# Mutations in a minibinder against a Pseudo-nitzschia cystatin domain

The target was a cystatin domain-containing protein from the diatom Pseudo-nitzschia, and the sequence used may represent just one domain.

Target sequence: MVITGGHSESKRVIPPQIQELANRIKPQLDERYGGGDDDDGDAGQGNSSNNFGGVVYEVLEYRQQVVAGMVYHFKIRFGEAVDDCLHVKVFQPLPHTGEGPTIMAHQRATLQDPLKIL

The site spanned the target's N-terminal segment (I3 to K11), a helix bearing Q17, I18 and L21, a hairpin around Q64 to Y72, and a patch formed by L94, P95 and H96. The binder was a helical protein of 92 residues.

Starting sequence: GPSLSAAEEAAYVKIFMKMIAKTVLTYVKLVAKNGGKPSDKLLEKALDKHYDKYAKKFKAEGLPVPSKKAVLDMLLMIVEDPDLVKYFLAMN

Co-folded model of the target and the binder:
């Protein structure tokens, strides 16, 4: 059964539960963008030139789509630079799976980039 | 967890989304009676009016029964989104 037409427009008012869901997928983003195994004591930064892993991790924008579960597209700021931004596609299955949300796609972006459907 | 067949998954999705649609309708009515003021307690009340009926439907089809908490968690994502509220109201 295909469920279509349950698309929302992008929203810039972020309910607490939406930020909370984005927080749950952060460990998966940490694996992709987060700190390496550098031995300098503050290994929160990943490879070289990104600010991911600092204190900033804020959903700026999101949209939802009803499927056999829920698909979310997030615009997330993780630093002060204009390109300290990610677009992330997340799938939350229905409860019968017992599974939490997982990242389906991600892309580095700028604050000015409109939220992309990945 | 146990995997469902394609037919079982389709039945699960249909029952689940029907439960959501009925709950959203009841919730909107309760909010209207509450002077247009939404609350998580009204959403819980709306789900309480439907949950047992749909839990029985899941059981009758031999499907796993989602917990009330799991259903409520999804409803919380939906009711803050006017586009999704409209979608589920139309499903009724």
């Amino acid at each position: 059964m295909v469920i279509t037409g349950g698309h929302s427009e992008s929203k810039r008012v972020i309910p607490p539960q939406i930020q909370e869901l984005a927080n749950r997928i952060k460990p998966q983003l940490d694996e992709r963008y987060g700190g390496g195994d550098d031995d300098d004591g503050d290994a929160g930064q990943g490879n070289s030139s990104n600010n991911f892993g600092g204190v900033v991790y804020e959903v700026l924008e999101y949209r939802q789509q009803v499927v056999a579960g829920m698909v979310y597209h997030f615009k997330i700021r993780f630093g002060e630079a204009v390109d300290d931004c990610l677009h992330v596609k997340v799938f939350q299955p229905l409860p019968h799976t017992g599974e939490g949300p997982t990242i389906m796609a991600h892309q580095r972006a700028t604050l000015q980039d409109p939220l992309k459907i990945l | 967890g146990p995997s469902l067949s394609a037919a079982e998954e389709a039945a699960y999705v249909k029952i689940f989304m029907k439960m959501i649609a009925k709950t959203v309708l009841t919730y909107v009515k309760l909010v209207a009676k509450n002077g247009g003021k939404p609350s998580d307690k009204l959403l819980e009340k709306a789900l309480d009016k439907h949950y047992d009926k749909y839990a029985k439907k899941f059981k009758a089809e031999g499907l796993p029964v989602p917990s009330k908490k799991a259903v409520l968690d999804m409803l919380l994502m939906i009711v803050e989104d006017p586009d999704l509220v409209k979608y589920f109201l139309a499903m009724n």

Each variant was compared with the parent sequence, meaning the best design up to that point. All structures and effects described here were predicted by computation, and none was tested experimentally.

## M77Q

With M77Q, the predicted association with the target deteriorated sharply. In binder helix 3, M77 had rested against target Q17, I18 and L21, with a backbone hydrogen bond to Q64. The variant could not be placed reliably. A polar amide probably suited the nonpolar I18 and L21 poorly.

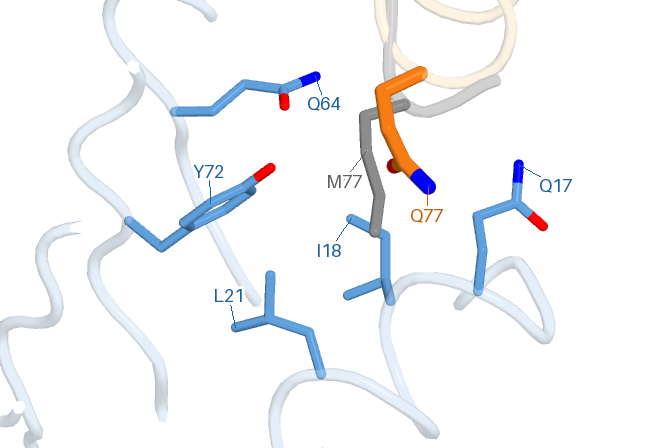
M77Q beside target Q17, I18, L21 and Q64, with the old side chain gray, the new one orange and target residues blue. Throughout, dashed lines are the polar contacts of just the one model drawn; the text goes by what most predictions agree on, which may be fewer bonds.

## V13T and H50N

There was reason to expect that V13T with H50N made binding stronger, and both entered the parent sequence. In helix 1, T13 kept valine's contact with target A68 and also reached L94, while binder M17 lost target L94 and binder L84 lost target G6. Position 50, in helix 2, had no lasting target contact before or after. Threonine, shaped like valine but more polar, may have suited this spot, though neither mutation was tried alone.

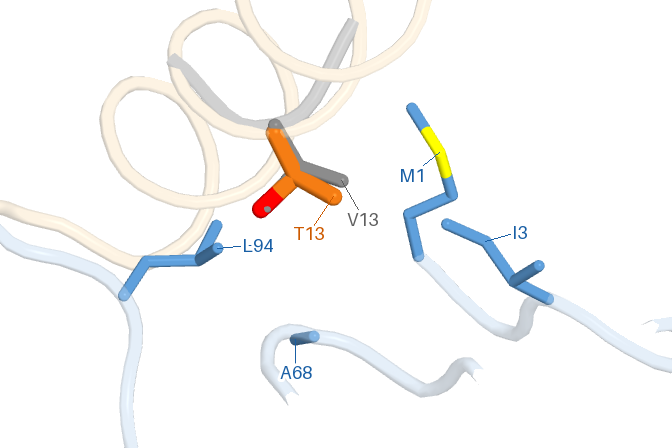
V13T near target A68 and L94.

## Y12D

For Y12D, the prediction was greatly reduced binding. Y12, in helix 1, had lain against target L94 and H96 and hydrogen-bonded to the H96 backbone. No dependable binding arrangement emerged with aspartate, which was presumably too short and too charged to replace the ring.

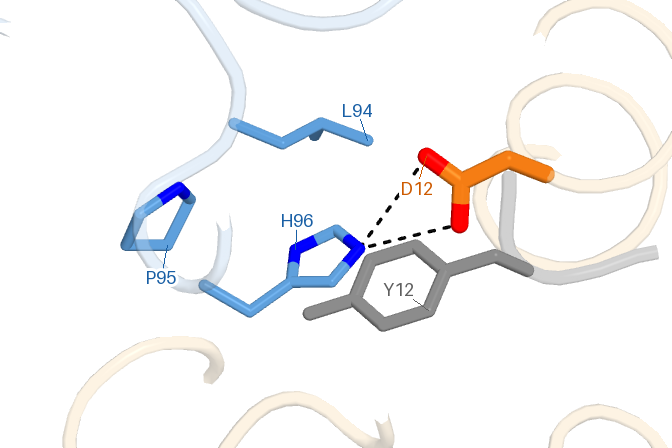
Y12D with target L94, P95 and H96.

## E80K and F88S

In the variant with E80K and F88S, modelled binding was far weaker than in the parent sequence. Binder loop residue E80 had touched target P15, and F88 in helix 4 had covered target V66. The new complex was too uncertain to interpret. Losing the nonpolar ring was a plausible cause, but the charge reversal could also have contributed.

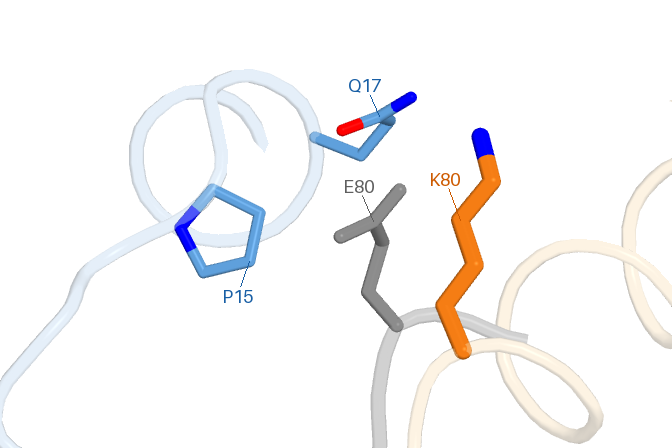
E80K near target P15 and Q17.

## L4K and M77Y

With L4K and M77Y, the computed association worsened severely. L4, in the binder's opening loop, had contacted target H96, while M77 had reached target Y72 as well as its earlier partners. The variant found no convincing position. Tyrosine may have been too bulky for methionine's space, although its effect could not be separated from lysine's.

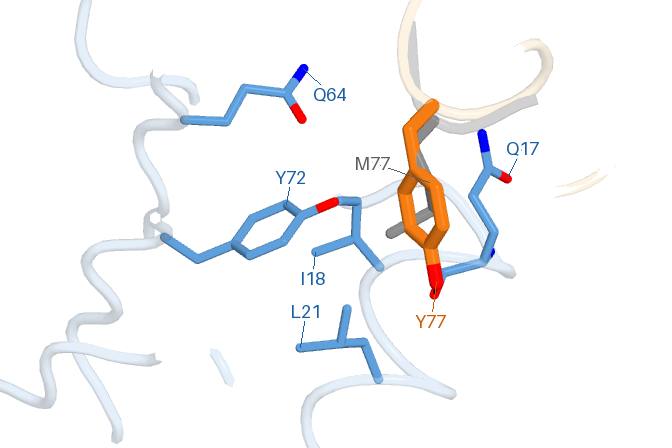
M77Y among target Q17, I18, L21 and Y72.

## F16Y and M17F

F16Y and M17F together were expected to strengthen binding, and both were carried forward. In helix 1, Y16 preserved the contacts with target L94 and P95, while F17 touched both V66 and L94, where methionine had reached only V66. Binder M74 gained target M70, binder L84 lost target V66, and binder D83 came close to the like-charged target E9. A ring bridging two nonpolar patches could explain the gain, but the credit belonged to the pair.

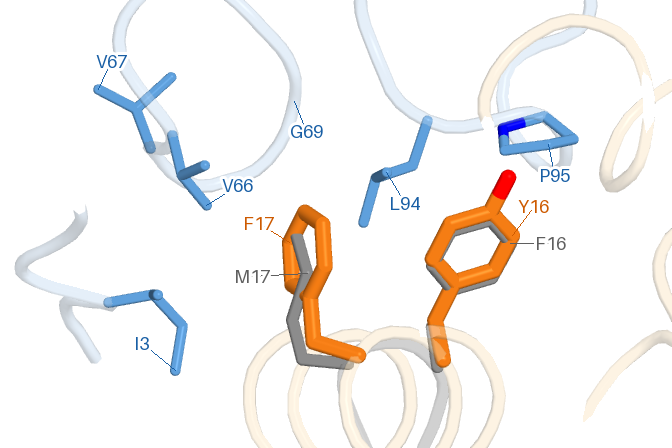
F16Y and M17F with target V66, L94 and P95.

## L76K and M77L

The prediction for L76K with M77L was a large loss of binding. In helix 3, position 76 lost its backbone hydrogen bond to target Q17 and only grazed that residue. L77 retained target Q17, I18 and Q64 but missed L21 and Y72, suggesting that branched leucine lacked methionine's reach. Binder I78 and L84 also lost target M70. Either mutation could have been responsible.

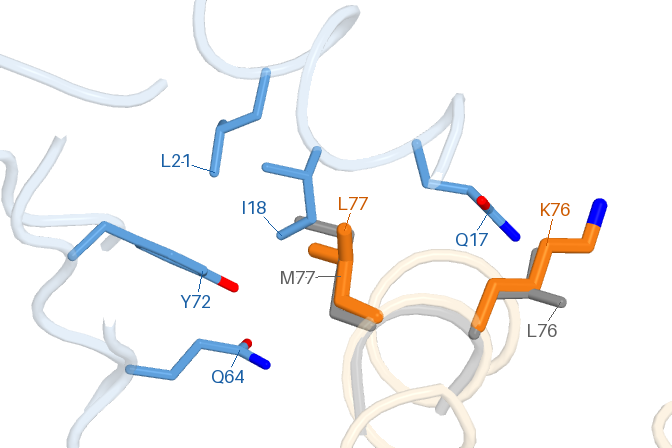
L76K and M77L beside target Q17, I18, L21 and Y72.

## Y16E and Y87F

In the variant carrying Y16E and Y87F, predicted binding fell far below that of the parent sequence. Binder Y16 had covered target L94 and P95, and Y87 in helix 4 had lain along target G5, G6 and V66. No trustworthy complex was obtained. Placing a charge against nonpolar residues seemed a likelier cause than removing a hydroxyl, but neither change was isolated.

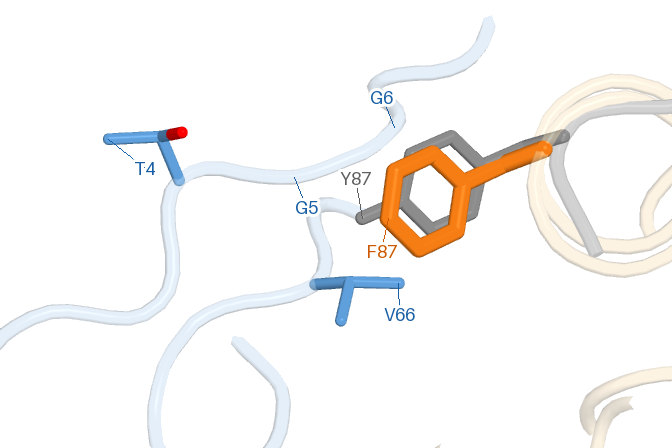
Y87F, overlaid on the parent sequence's pose, near target G5, G6 and V66.

## A6L and M77S

With A6L and M77S, the modelled association deteriorated. Position 6, in helix 1, made no consistent target contact in either form. S77 kept the backbone hydrogen bond to target Q64 and added another to it, but gave up the packing against Q17, I18, L21 and Y72. Binder L76 settled against target Q17. The new contacts apparently did not repay the lost packing, though A6L may also have mattered.

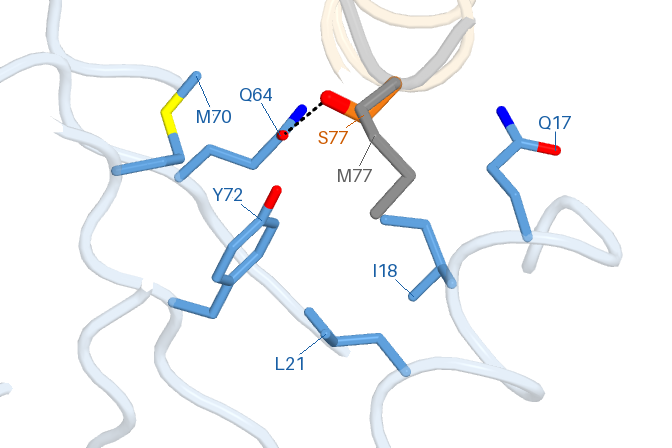
M77S with target Q17, I18, L21, Q64 and Y72.

## D83E

There was reason to expect weaker binding from D83E. In helix 4, D83 had touched target S8, hydrogen-bonded to the E9 backbone and formed a salt bridge with K11. Glutamate kept all of these and also pressed against E9. The longer acid may have sat less comfortably beside that negative charge, although the contacts showed no clear loss.

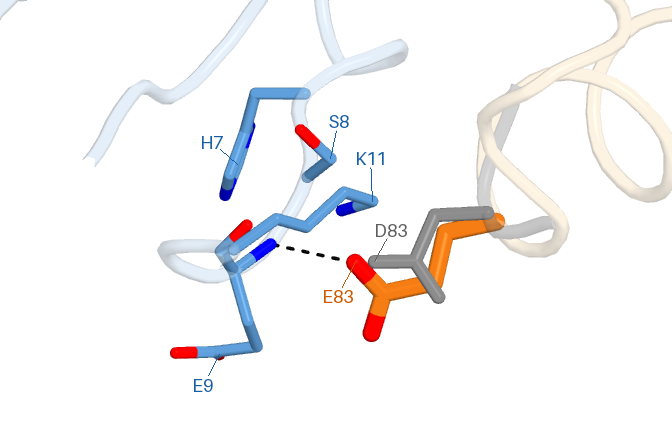
D83E beside target S8, E9 and K11.

## T13M and F17I

For T13M with F17I, the computed result was much poorer binding. Binder T13 had contacted target A68 and L94, and binder F17 had spanned target V66 and L94. The variant's placement was unresolved. Lengthening one side chain while removing its neighbour's ring may have spoiled the fit of helix 1.

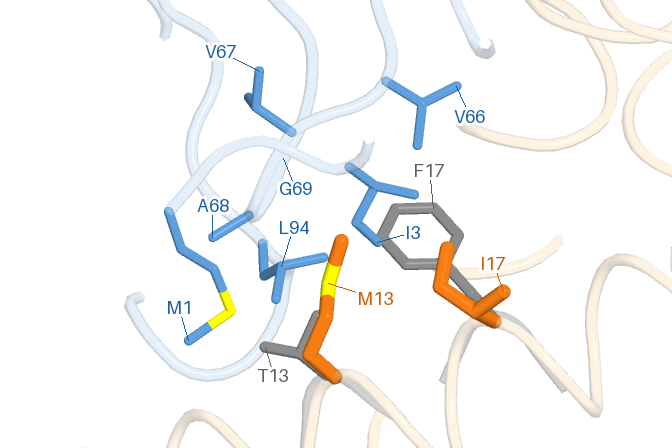
T13M and F17I near target V66, A68 and L94.

## D83T

In the D83T variant, predicted binding was weaker than in the parent sequence. Threonine still touched target S8 but lost the K11 salt bridge and the hydrogen bond to the E9 backbone, and binder M77 lost target Y72. The aspartate's polar bonds were apparently worth more than relief from repulsion by E9.

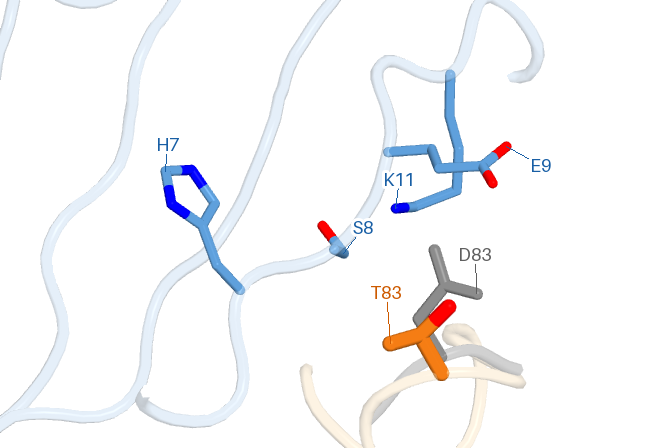
D83T beside target S8, E9 and K11.

## P2N

With P2N, the predicted association seemed to hold, and the parent sequence stayed unchanged. P2, in the binder's opening loop, had only brushed target H96, and asparagine made no persistent contact, so there was probably little to lose.

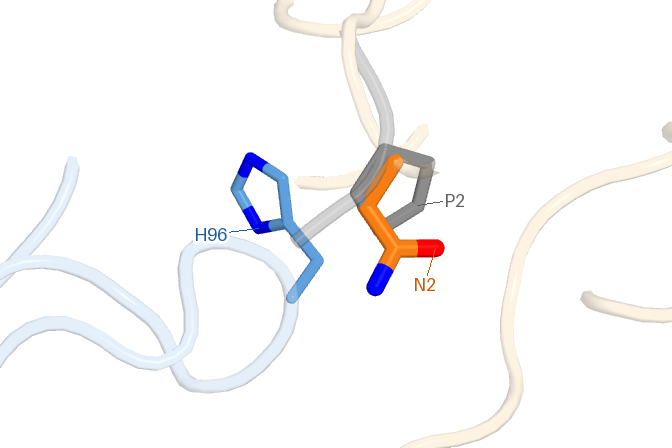
P2N and target H96.

## A6V and D81Y

A6V with D81Y was expected to make binding far weaker. Binder A6 had no stable partner on the target, whereas loop residue D81 had hydrogen-bonded to target S8 and Q64 and paired with the charge of K11. No reliable bound structure emerged. Disruption of that polar network by a large neutral ring was the likelier explanation, though D81Y was not tried alone.

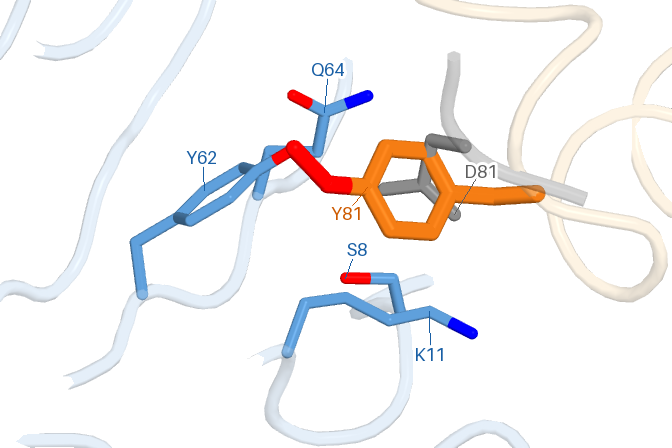
D81Y among target S8, K11, Y62 and Q64.

## L84A

The prediction for L84A was a steep drop in binding. From helix 4, L84 had nestled against target G6, Q64 and M70. The variant's orientation on the target was uncertain, but alanine's lone methyl group probably left a gap between the target's N-terminal segment and its hairpin.

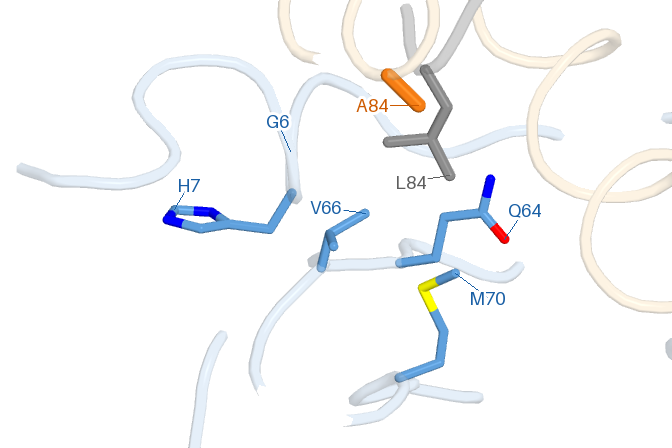
L84A with target G6, Q64, V66 and M70.

## L76Q and D83E

In the variant combining L76Q and D83E, modelled binding was far weaker than in the parent sequence. Q76 kept the backbone hydrogen bond to target Q17, and E83 made the same contacts as when introduced alone. Because D83E alone had cost less, L76Q appeared to add to the damage, for reasons the contacts did not reveal.

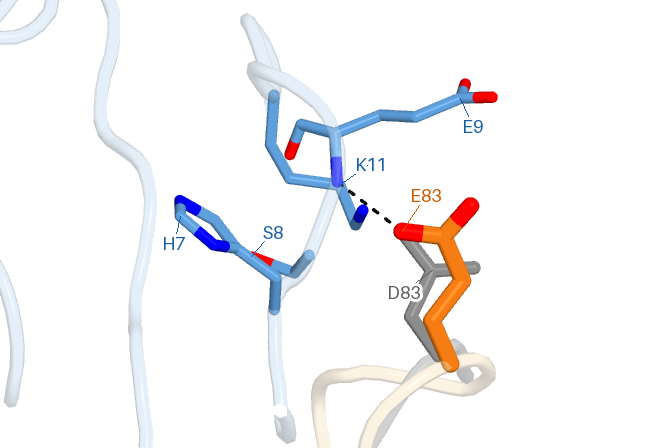
D83E in the double variant, near target S8, E9 and K11.

## E80Y

With E80Y, the computed association improved, and the mutation joined the parent sequence. This binder loop position touched target P15 both before and after. Binder L84 regained target V66, while binder M74 lost target M70. Aromatic rings often stack well on proline, so tyrosine may have made better use of an existing contact.

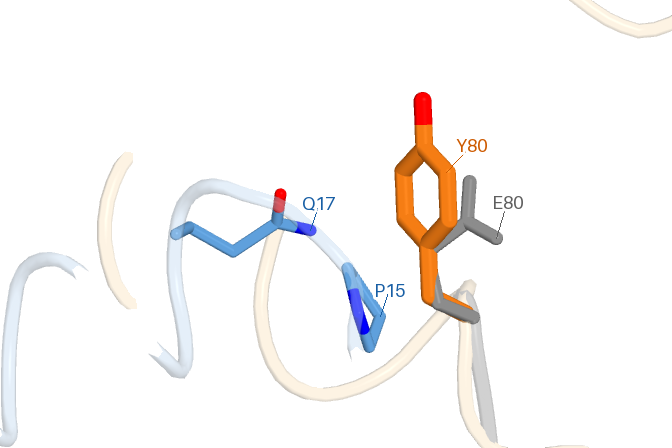
E80Y near target P15 and Q17.

## E9Q and L76G

There was reason to expect much weaker binding from E9Q with L76G. In binder helix 1, Q9 kept the hydrogen bond to target H96 but no longer packed against it. G76 retained the backbone bond to target Q17, yet binder I78 and L84 lost target M70, and L84 also lost target V66. Glycine may have loosened helix 3, although the two effects were not separated.

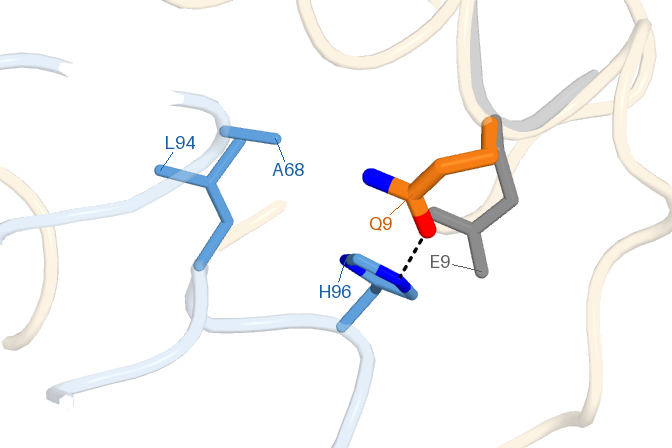
Binder mutation E9Q near target A68, L94 and H96.

## V13T, F16Y, M17F, H50N and E80Y together

The best design carried these five mutations and was predicted to bind far better than the starting design, with a confidently modelled interface.

Final sequence: GPSLSAAEEAAYTKIYFKMIAKTVLTYVKLVAKNGGKPSDKLLEKALDKNYDKYAKKFKAEGLPVPSKKAVLDMLLMIVYDPDLVKYFLAMN

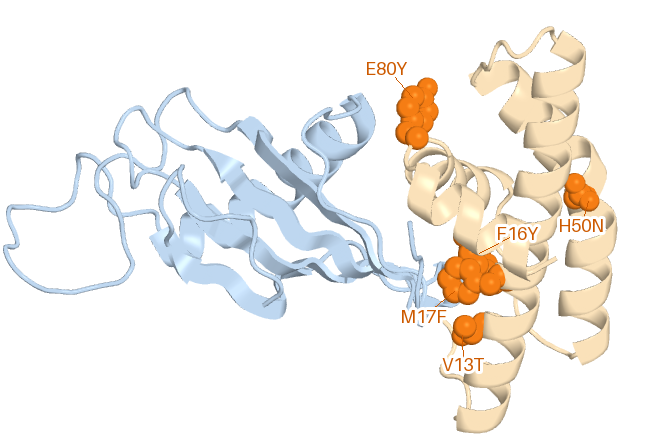
The final complex, with the target pale blue, the binder pale orange and side chains that differ from the start as orange spheres.

## What the predictions favored

Against target V66, A68 and L94 to H96, the predictions favored an aromatic face on binder helix 1, made of Y12, Y16 and F17, with a compact threonine at 13. Only Y12 was examined by a single mutation. Against the target's helix and hairpin, they favored a long, flexible, nonpolar methionine at binder position 77 and leucine at 84, with tyrosine at 80 beside target P15. Binder L76, Y87 and F88 seemed worth keeping, though they were changed only in pairs.

Near target S8 and K11, the preference was for short acidic side chains at binder positions 81 and 83, most clearly at 83, where both glutamate and threonine fell short. The changes to avoid were those that put charge in place of the helix 1 rings, shrank L84, replaced L76 or M77, or disturbed either aspartate.